# Fitting a minibinder to a helical face of an archaeal Toprim protein

How do you cover a greasy patch while also satisfying the charged groups around it? That was the problem posed by this site on an archaeal Toprim domain-containing protein, where leucine, isoleucine and aromatic side chains lay alongside glutamates and an arginine.

Target sequence, possibly one domain of the full protein: MQDAKEKLDVLNHFIESLSSLTTEYCILVEGRKDMLSLKALGVSSKVLSLKSWKGSLISKLEEIEEPNLIVLTDLDEEGEYLASLIYRFLNGSKHVILEYRNMLKKRFKGELKGIEELPKLQSRLCRILKNVHCGSALTPDLTEP

Starting minibinder, 63 residues: NFIKDILDKIFEILKKEYIERKKKGKENPKNPELSEKIKKIKKIIQILLEMLLILMKIISKIQ

In silico complex, binder last:
């Protein structure tokens, strides 16, 4: 109950932080579904999808113009490895930011496998908080002890 | 995985070499031997990254 409110607050801060980025930032996700999920949450910052891009990984990474790169690959082992490869290749020439991905992994362990699931996670947390506050209101004329 | 660990080490060596030669290429932009070496290393790194990603997908399916 307190845990769900904390998680929702963390998630909303995450969305706000990604929505207030300058044009010097780019958000990198794996697929189109991840990109669409961020846009559905209201993130207006630039998002690039690795799978929507032609060429090898190096060619894609070298085409990124922005000096600051937020890496949001999937939260499984493959996504962790891909984030590591991106960091290994780009670190030193760009400011590669892994902290947002690491926060999601830490705070939502076991609940979230990828960025594409964020809208469903937000909806679930909101529903949990509503059930705590108004769960008995669905039975009219019943007295609650 | 032993094969992944070997490929990771080769990647780090080749990235180091690529960055150094790119830096020298900017200092000597009309050196065709250096430019050709940079292109070759980039191609090898691109192949290696694709191999690493494929290998990781295979490992994920087994686990």
């Amino acid at each position: 109950m307190q845990d769900a409110k904390e998680k929702l607050d963390v998630l909303n801060h995450f969305i706000e932080s990604l929505s207030s980025l300058t044009t010097e930032y780019c958000i990198l996700v794996e697929g189109r579904k991840d990109m669409l999920s961020l846009k559905a949450l209201g993130v207006s910052s630039k998002v690039l999808s690795l799978k929507s891009w032609k060429g090898s990984l190096i060619s894609k990474l070298e085409e990124i113009e922005e000096p600051n790169l937020i890496v949001l690959t999937d939260l499984d082992e493959e996504g962790e490895y891909l984030a590591s490869l991106i960091y290994r290749f780009l670190n030193g020439s760009k400011h590669v930011i892994l902290e947002y991905r690491n926060m999601l992994k830490k705070r939502f362990k076991g609940e979230l496998k990828g960025i594409e699931e964020l809208p469903k996670l937000q909806s679930r947390l909101c529903r949990i908080l509503k059930n705590v506050h108004c769960g008995s209101a669905l039975t009219p004329d019943l007295t609650e002890p | 995985n032993f094969i992944k660990d070997i490929l990771d080490k080769i990647f780090e060596i080749l990235k180091k070499e690529y960055i150094e030669r790119k830096k020298k290429g900017k200092e000597n932009p009309k050196n065709p031997e250096l430019s050709e070496k940079i292109k070759k290393i980039k191609k090898i790194i691109q192949i290696l990254l694709e191999m690493l990603l494929i290998l990781m997908k295979i490992i994920s399916k087994i686990q």

The binder met the site with two helices. Helix 1 mainly engaged target Arg88, Phe89 and Glu62, while helix 2 lay across target Ile58, Leu85 and Tyr81. All structures and binding effects here were computed, not measured. Each variant carried one binder edit and was compared with the parent sequence, meaning the best design up to that point.

## 1. p.Leu49Phe

In the p.Leu49Phe variant, predicted binding was far weaker than in the parent sequence. Binder Leu49, on helix 2, had nestled against target Ile58 and Leu85, but with phenylalanine the binder could not be placed reliably. The ring was still hydrophobic, so its bulk or flat shape was the likely problem.

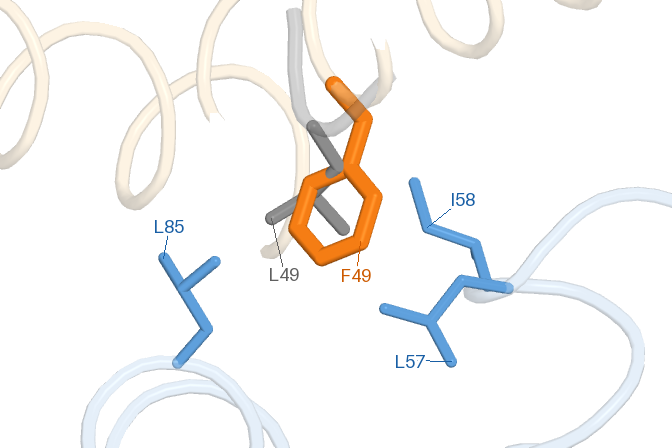
The p.Leu49Phe edit, with the old side chain in gray, the new one in orange, and target Leu57, Ile58 and Leu85 in blue. The close-ups each come from a single predicted structure, whose polar contacts are dashed; only those that persist from model to model count as bonds in the text.

## 2. p.Met56Pro

The computed verdict on p.Met56Pro was strongly detrimental. Binder Met56 had rested against target Tyr81, and no trustworthy arrangement emerged without it. Proline lacks a backbone amide hydrogen, so it probably distorted helix 2 as well as removing a long nonpolar side chain.

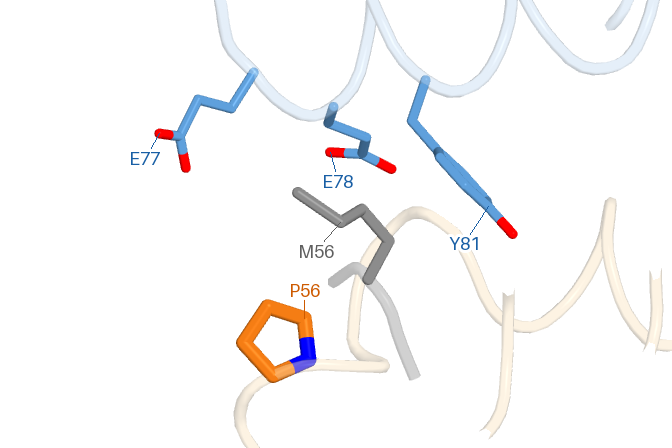
The p.Met56Pro edit with target Glu77, Glu78 and Tyr81.

## 3. p.Leu49Lys

With p.Leu49Lys, the binder's modelled hold on the target became much looser. Leucine's contacts with target Ile58 and Leu85 gave way to an uncertain binding mode. A lysine between those side chains would presumably have had to shed water from its charge with little compensation.

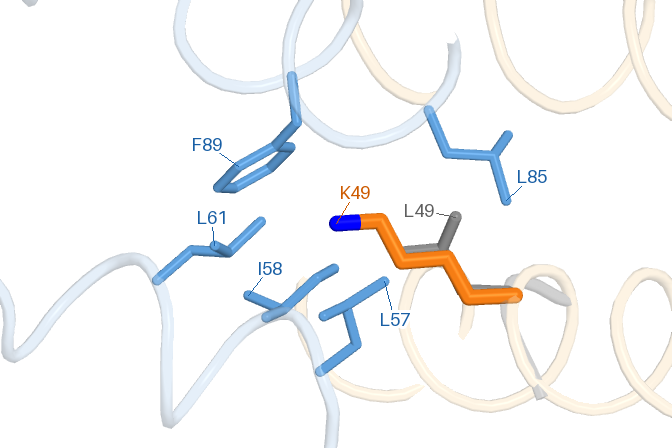
The p.Leu49Lys edit with target Leu57, Ile58, Leu61, Leu85 and Phe89.

## 4. p.Leu53Pro

The p.Leu53Pro variant was predicted to bind far more weakly than the parent sequence. Binder Leu53 had touched target Leu85 from helix 2, and the edited binder found no dependable position. Lost hydrophobic contact and a damaged helix were both plausible causes, which a proline edit could not separate.

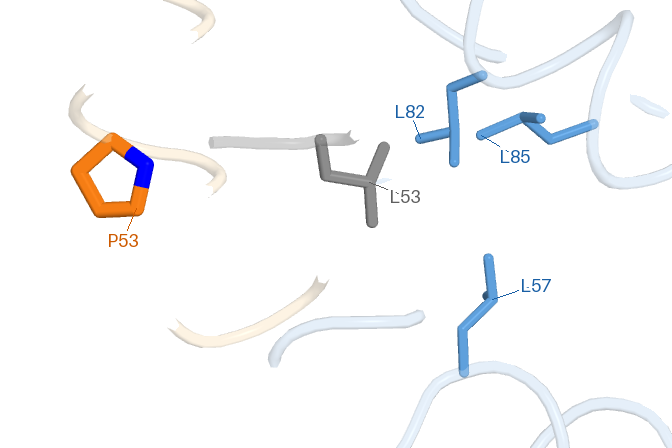
The p.Leu53Pro edit with target Leu57, Leu82 and Leu85.

## 5. p.Lys4Ser

For p.Lys4Ser, the prediction came back detrimental. Binder Lys4, early in helix 1, had no consistent partner on the target, and the serine variant gave no clear complex, so the contacts did not explain the drop. Serine's lower preference for helices may have contributed.

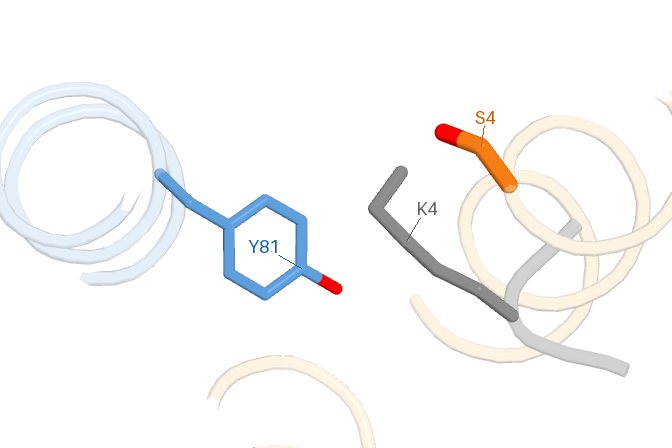
The p.Lys4Ser edit with target Tyr81.

## 6. p.Leu49Val

The p.Leu49Val edit greatly loosened the predicted hold. Leucine had spanned target Ile58 and Leu85, whereas valine left the docking unresolved. Being shorter and branched next to the backbone, valine probably both reached less far and suited the helix less well. Together with phenylalanine and lysine, it suggested that this position needed leucine's shape as well as its hydrophobicity.

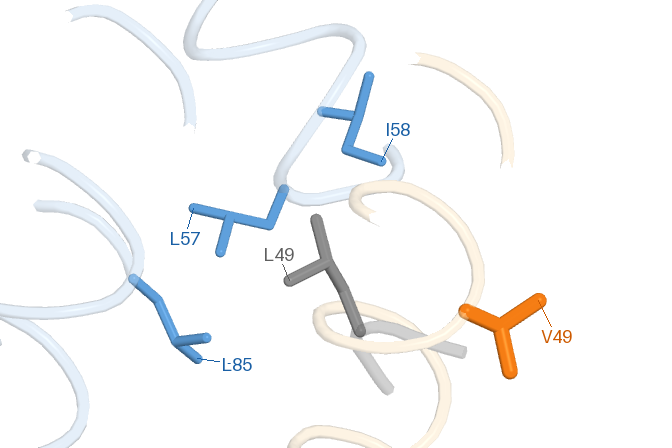
The p.Leu49Val edit with target Leu57, Ile58 and Leu85.

## 7. p.Asp8Glu

In the p.Asp8Glu variant, computed binding was much weaker than in the parent sequence. Binder Asp8, on helix 1, had formed a salt bridge with target Arg88, but the new complex was too uncertain to read. Since the charge was unchanged, the extra methylene may have put the carboxylate in an unsuitable place.

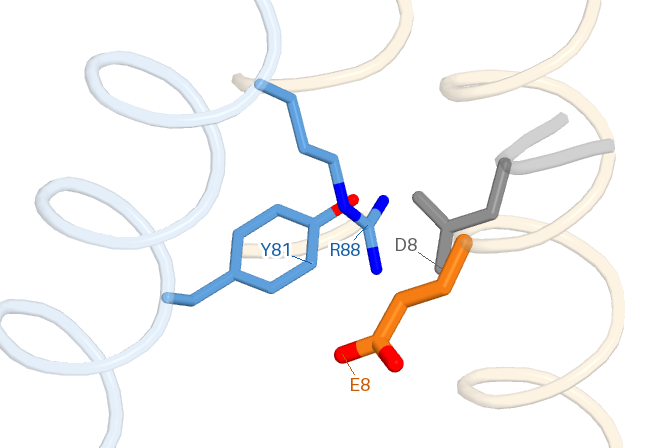
The p.Asp8Glu edit with target Tyr81 and Arg88.

## 8. p.Leu53Glu

The modelled verdict on p.Leu53Glu was severely detrimental. Leucine's contact with target Leu85 was replaced by no well-defined interface. Glutamate generally sits comfortably in helices, so this result pointed toward the cost of putting a charge against a nonpolar surface.

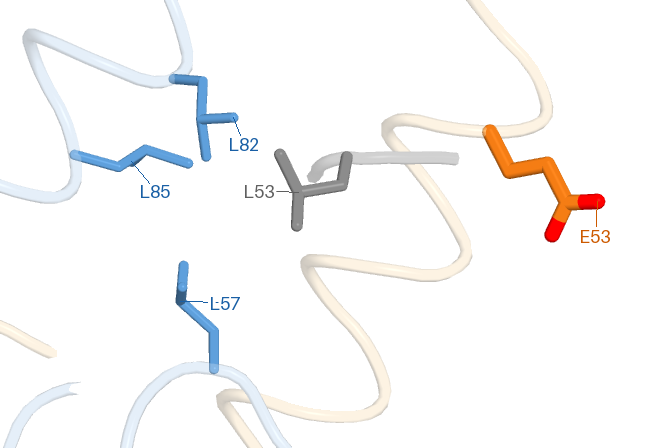
The p.Leu53Glu edit with target Leu57, Leu82 and Leu85.

## 9. p.Lys22Asn

After p.Lys22Asn, the expected grip on the target was far looser. Binder Lys22 had reached from helix 1 to form a salt bridge with target Glu62, and the variant had no convincing placement. Asparagine, neutral and shorter, likely supplied neither the charge nor the reach for that pairing.

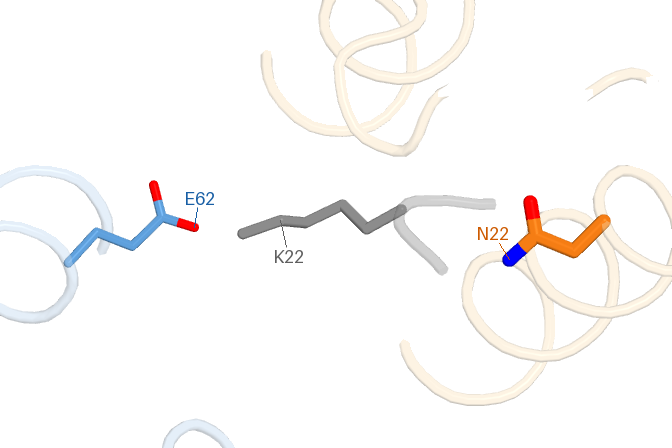
The p.Lys22Asn edit with target Glu62.

## 10. p.Lys15Trp

Predicted binding was weaker for p.Lys15Trp than for the parent sequence. Binder Lys15, on helix 1, had lain against target Arg88 and Phe89 while hydrogen bonding to their backbone. The tryptophan variant's orientation remained doubtful. A rigid indole probably could not imitate a flexible carbon chain with a hydrogen bond donor at its tip.

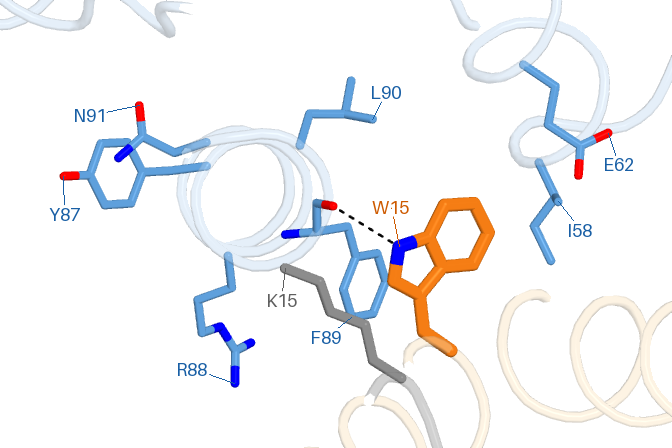
The p.Lys15Trp edit with target residues including Arg88, Phe89 and Asn91.

## 11. p.Leu53Gln

The p.Leu53Gln edit was computed to be highly detrimental. It removed the leucine that met target Leu85 and yielded no reliable bound structure. Glutamine is neutral and compatible with helices, so losing nonpolar character seemed enough to do the damage here.

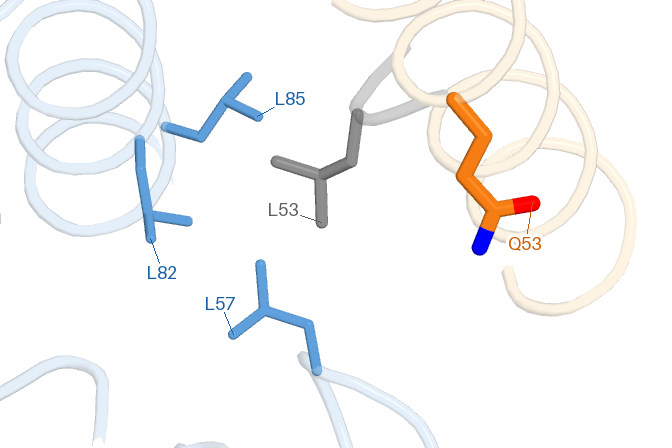
The p.Leu53Gln edit with target Leu57, Leu82 and Leu85.

## 12. p.Phe11Tyr

With p.Phe11Tyr, the modelled hold loosened sharply. Binder Phe11, on helix 1, had leaned on target Arg88, while the tyrosine variant could not be docked with any certainty. The only addition was a hydroxyl, which may have lacked room or a hydrogen bonding partner.

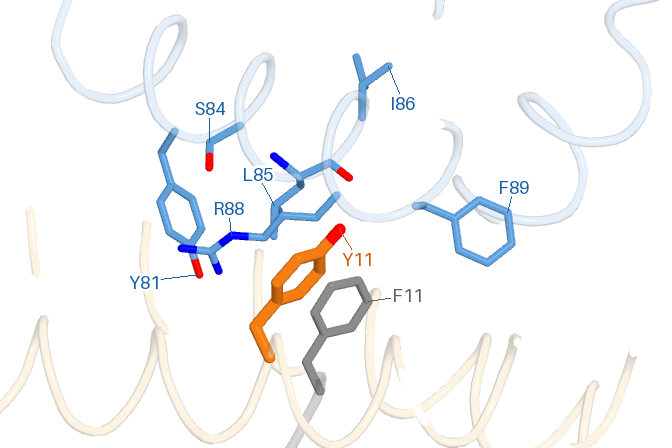
The p.Phe11Tyr edit with target residues including Ser84, Leu85 and Arg88.

## 13. p.Gln63Lys

In the p.Gln63Lys variant, predicted binding was about as strong as in the parent sequence. Gln63, at the binder's nonhelical C-terminal end, had made no lasting target contact. Lysine formed a salt bridge with target Glu77, and binder Lys57 also paired with target Glu78. Such pairs may have gained little over interacting with water. The starting design remained the parent sequence.

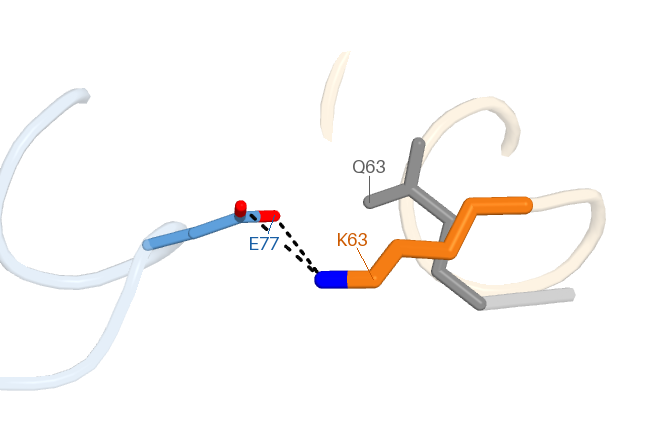
The p.Gln63Lys edit with target Glu77.

## 14. p.Leu52Val

The computed verdict on p.Leu52Val was detrimental. Binder Leu52, on helix 2, had helped cover target Leu85, and valine left the bound geometry unclear. Shorter reach or poorer helix formation could each have accounted for the loss.

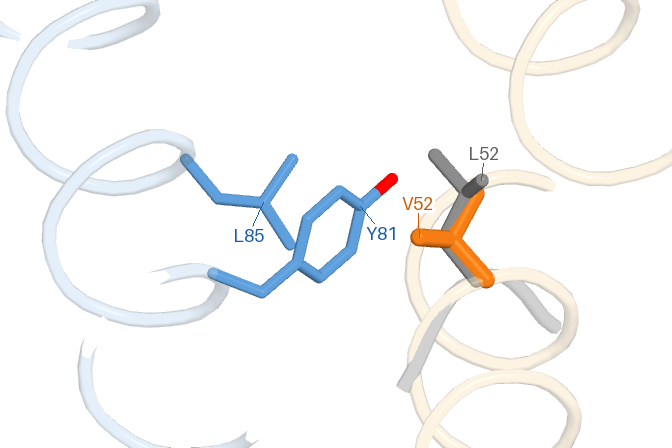
The p.Leu52Val edit with target Tyr81 and Leu85.

## 15. p.Gln46Asp

The p.Gln46Asp edit tightened the binder's predicted hold. Like the glutamine before it, Asp46 on helix 2 hydrogen bonded to target Ser56 and sat against Ser56 and Ile58. Elsewhere, binder Lys15 lost its hydrogen bond to the backbone of target Phe89.

Those contacts did not explain the gain by themselves. One possibility was that a short, charged carboxylate made a better partner for the serine than a flexible amide did. The edit was carried forward into the parent sequence.

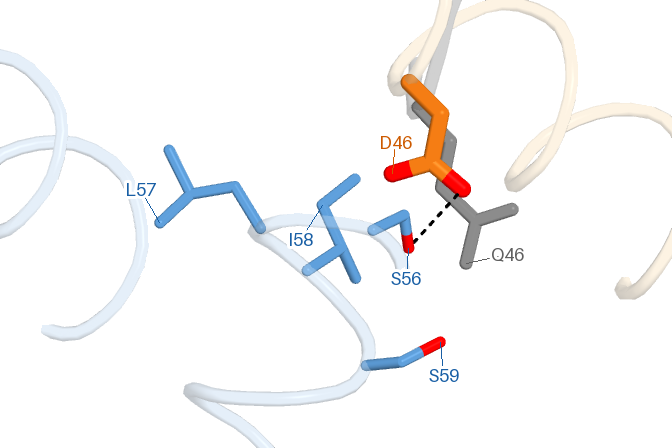
The p.Gln46Asp edit with target Ser56, Leu57, Ile58 and Ser59.

## 16. p.Lys4Phe

In the p.Lys4Phe variant, modelled binding was far stronger than in the parent sequence. With Asp46 in place, binder Lys4 already touched target Tyr81, and phenylalanine kept that partner. An aromatic ring probably covered the tyrosine better than lysine had, a reading also compatible with the poor showing of the small, polar serine.

The interface shifted elsewhere too. Binder Tyr18 gained contact with target Ile58 while binder Asp46 lost it, and binder Lys42 exchanged its salt bridge with target Glu62 for a hydrogen bond to target Ser56. The benefit therefore need not have been wholly local. Phe4 joined Asp46 in the parent sequence.

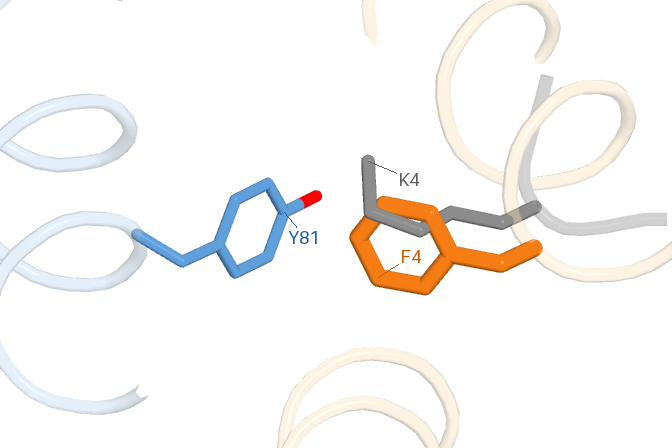
The p.Lys4Phe edit with target Tyr81.

## 17. p.Ile45Leu

The p.Ile45Leu edit was predicted to be essentially inconsequential. Either side chain at this helix 2 position rested on target Ile58, and binder Leu49 picked up a contact with target Leu57. The two isomers apparently offered similar nonpolar coverage, and the parent sequence kept Ile45.

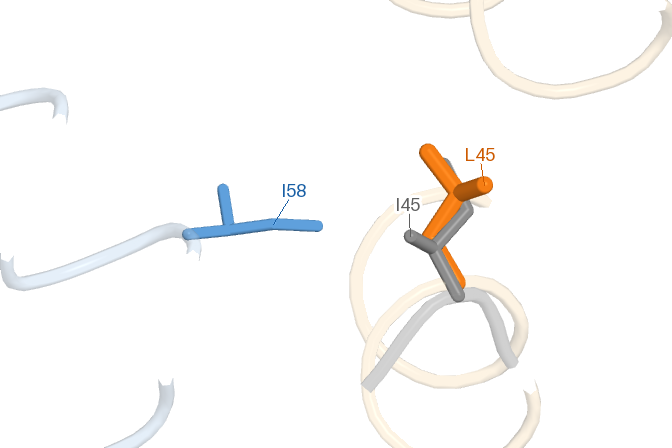
The p.Ile45Leu edit with target Ile58.

## 18. p.Leu53Lys

With p.Leu53Lys, the computed hold was much looser. In the parent sequence, Leu53 lay against target Leu82 and Leu85, but lysine instead contacted target Glu78 and formed a salt bridge with it. Binder Asp8 stopped packing against target Tyr81, binder Met56 left target Glu78, and binder Lys42 lost its hydrogen bond to target Ser56.

The new ion pair apparently could not repay the lost hydrophobic contact, in keeping with the proline, glutamate and glutamine results.

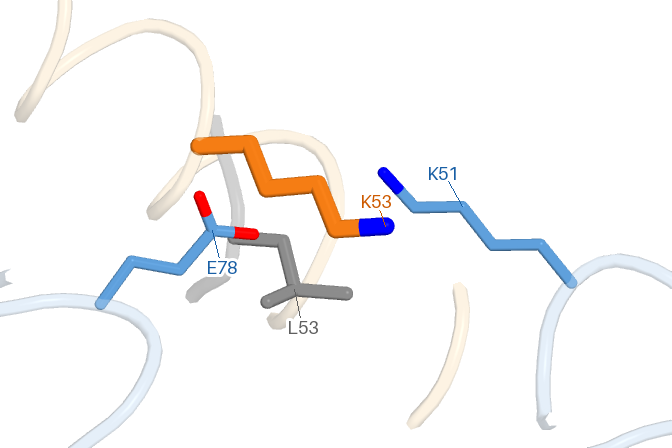
The p.Leu53Lys edit with target Lys51 and Glu78.

## 19. p.Glu12Gln

The p.Glu12Gln variant was expected to bind far more weakly than the parent sequence. Binder Glu12, on helix 1, had formed a salt bridge with target Arg88, which glutamine only grazed. Binder Asp8 lost its hydrogen bond and packing with target Tyr81, and binder Phe11 traded target Leu85 for Phe89.

A new hydrogen bond from binder Lys15 to the backbone of target Asn91 and renewed contact between binder Asp46 and target Ile58 did not compensate. Because glutamine is nearly the same size as glutamate, the missing charge was the likeliest cause. The edit was not kept.

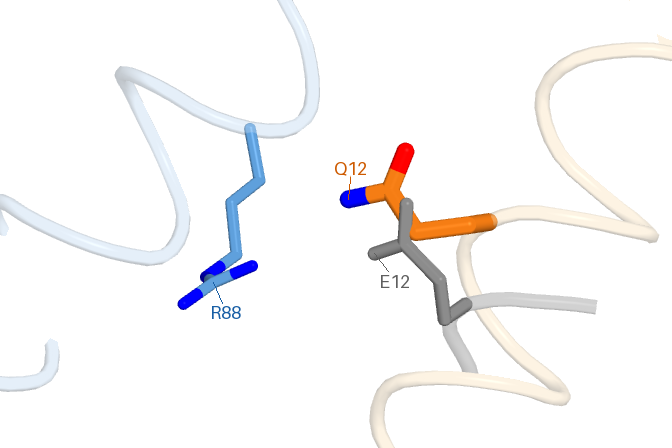
The p.Glu12Gln edit with target Arg88.

## The resulting design and what the target favored

The best design came from variant 16 and combined p.Gln46Asp with p.Lys4Phe. Its predicted binding was far better than that of the starting design, and its interface was modelled with confidence.

Final sequence: NFIFDILDKIFEILKKEYIERKKKGKENPKNPELSEKIKKIKKIIDILLEMLLILMKIISKIQ

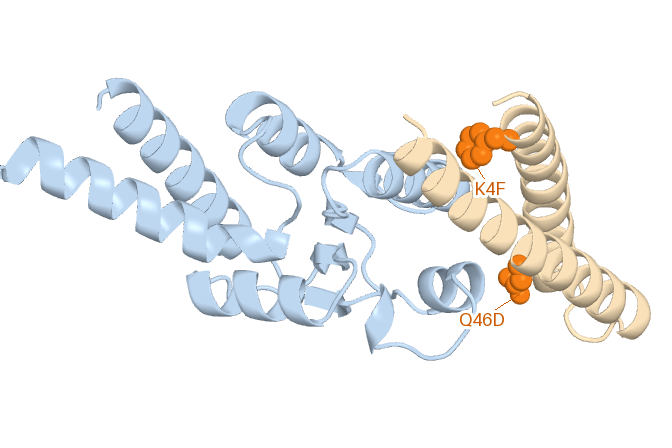
The final complex, with the target in pale blue, the binder in pale orange, and the side chains from p.Lys4Phe and p.Gln46Asp as orange spheres.

The predictions favored a nonpolar face on binder helix 2, with Leu49 against target Ile58 and Leu85, and Leu53 against target Leu82 and Leu85. Binder Leu52 and Met56 extended that face to target Tyr81, and position 45 accepted either isoleucine or leucine. At binder position 46, aspartate was preferred to glutamine as a partner for target Ser56.

On helix 1, they favored phenylalanine at position 4 against target Tyr81 and at position 11 against target Leu85 and Arg88. Charges worked best when matched in both sign and reach: binder Asp8 and Glu12 for target Arg88, and binder Lys22 for target Glu62. Binder Lys15 added packing and a hydrogen bond to the target backbone at Arg88.

The predictions argued against proline in helix 2, polar or charged replacements for the central leucines, a ring at position 49, valine at 49 or 52, serine at 4 and tryptophan at 15. They also disfavored neutralizing Glu12 or Lys22, lengthening Asp8 and adding a hydroxyl to Phe11, conservative as some of those edits looked. Extra salt bridges to target Glu77 or Glu78 brought no predicted gain, so the favored binder kept a close hydrophobic fit and its existing charge partners for target Arg88 and Glu62.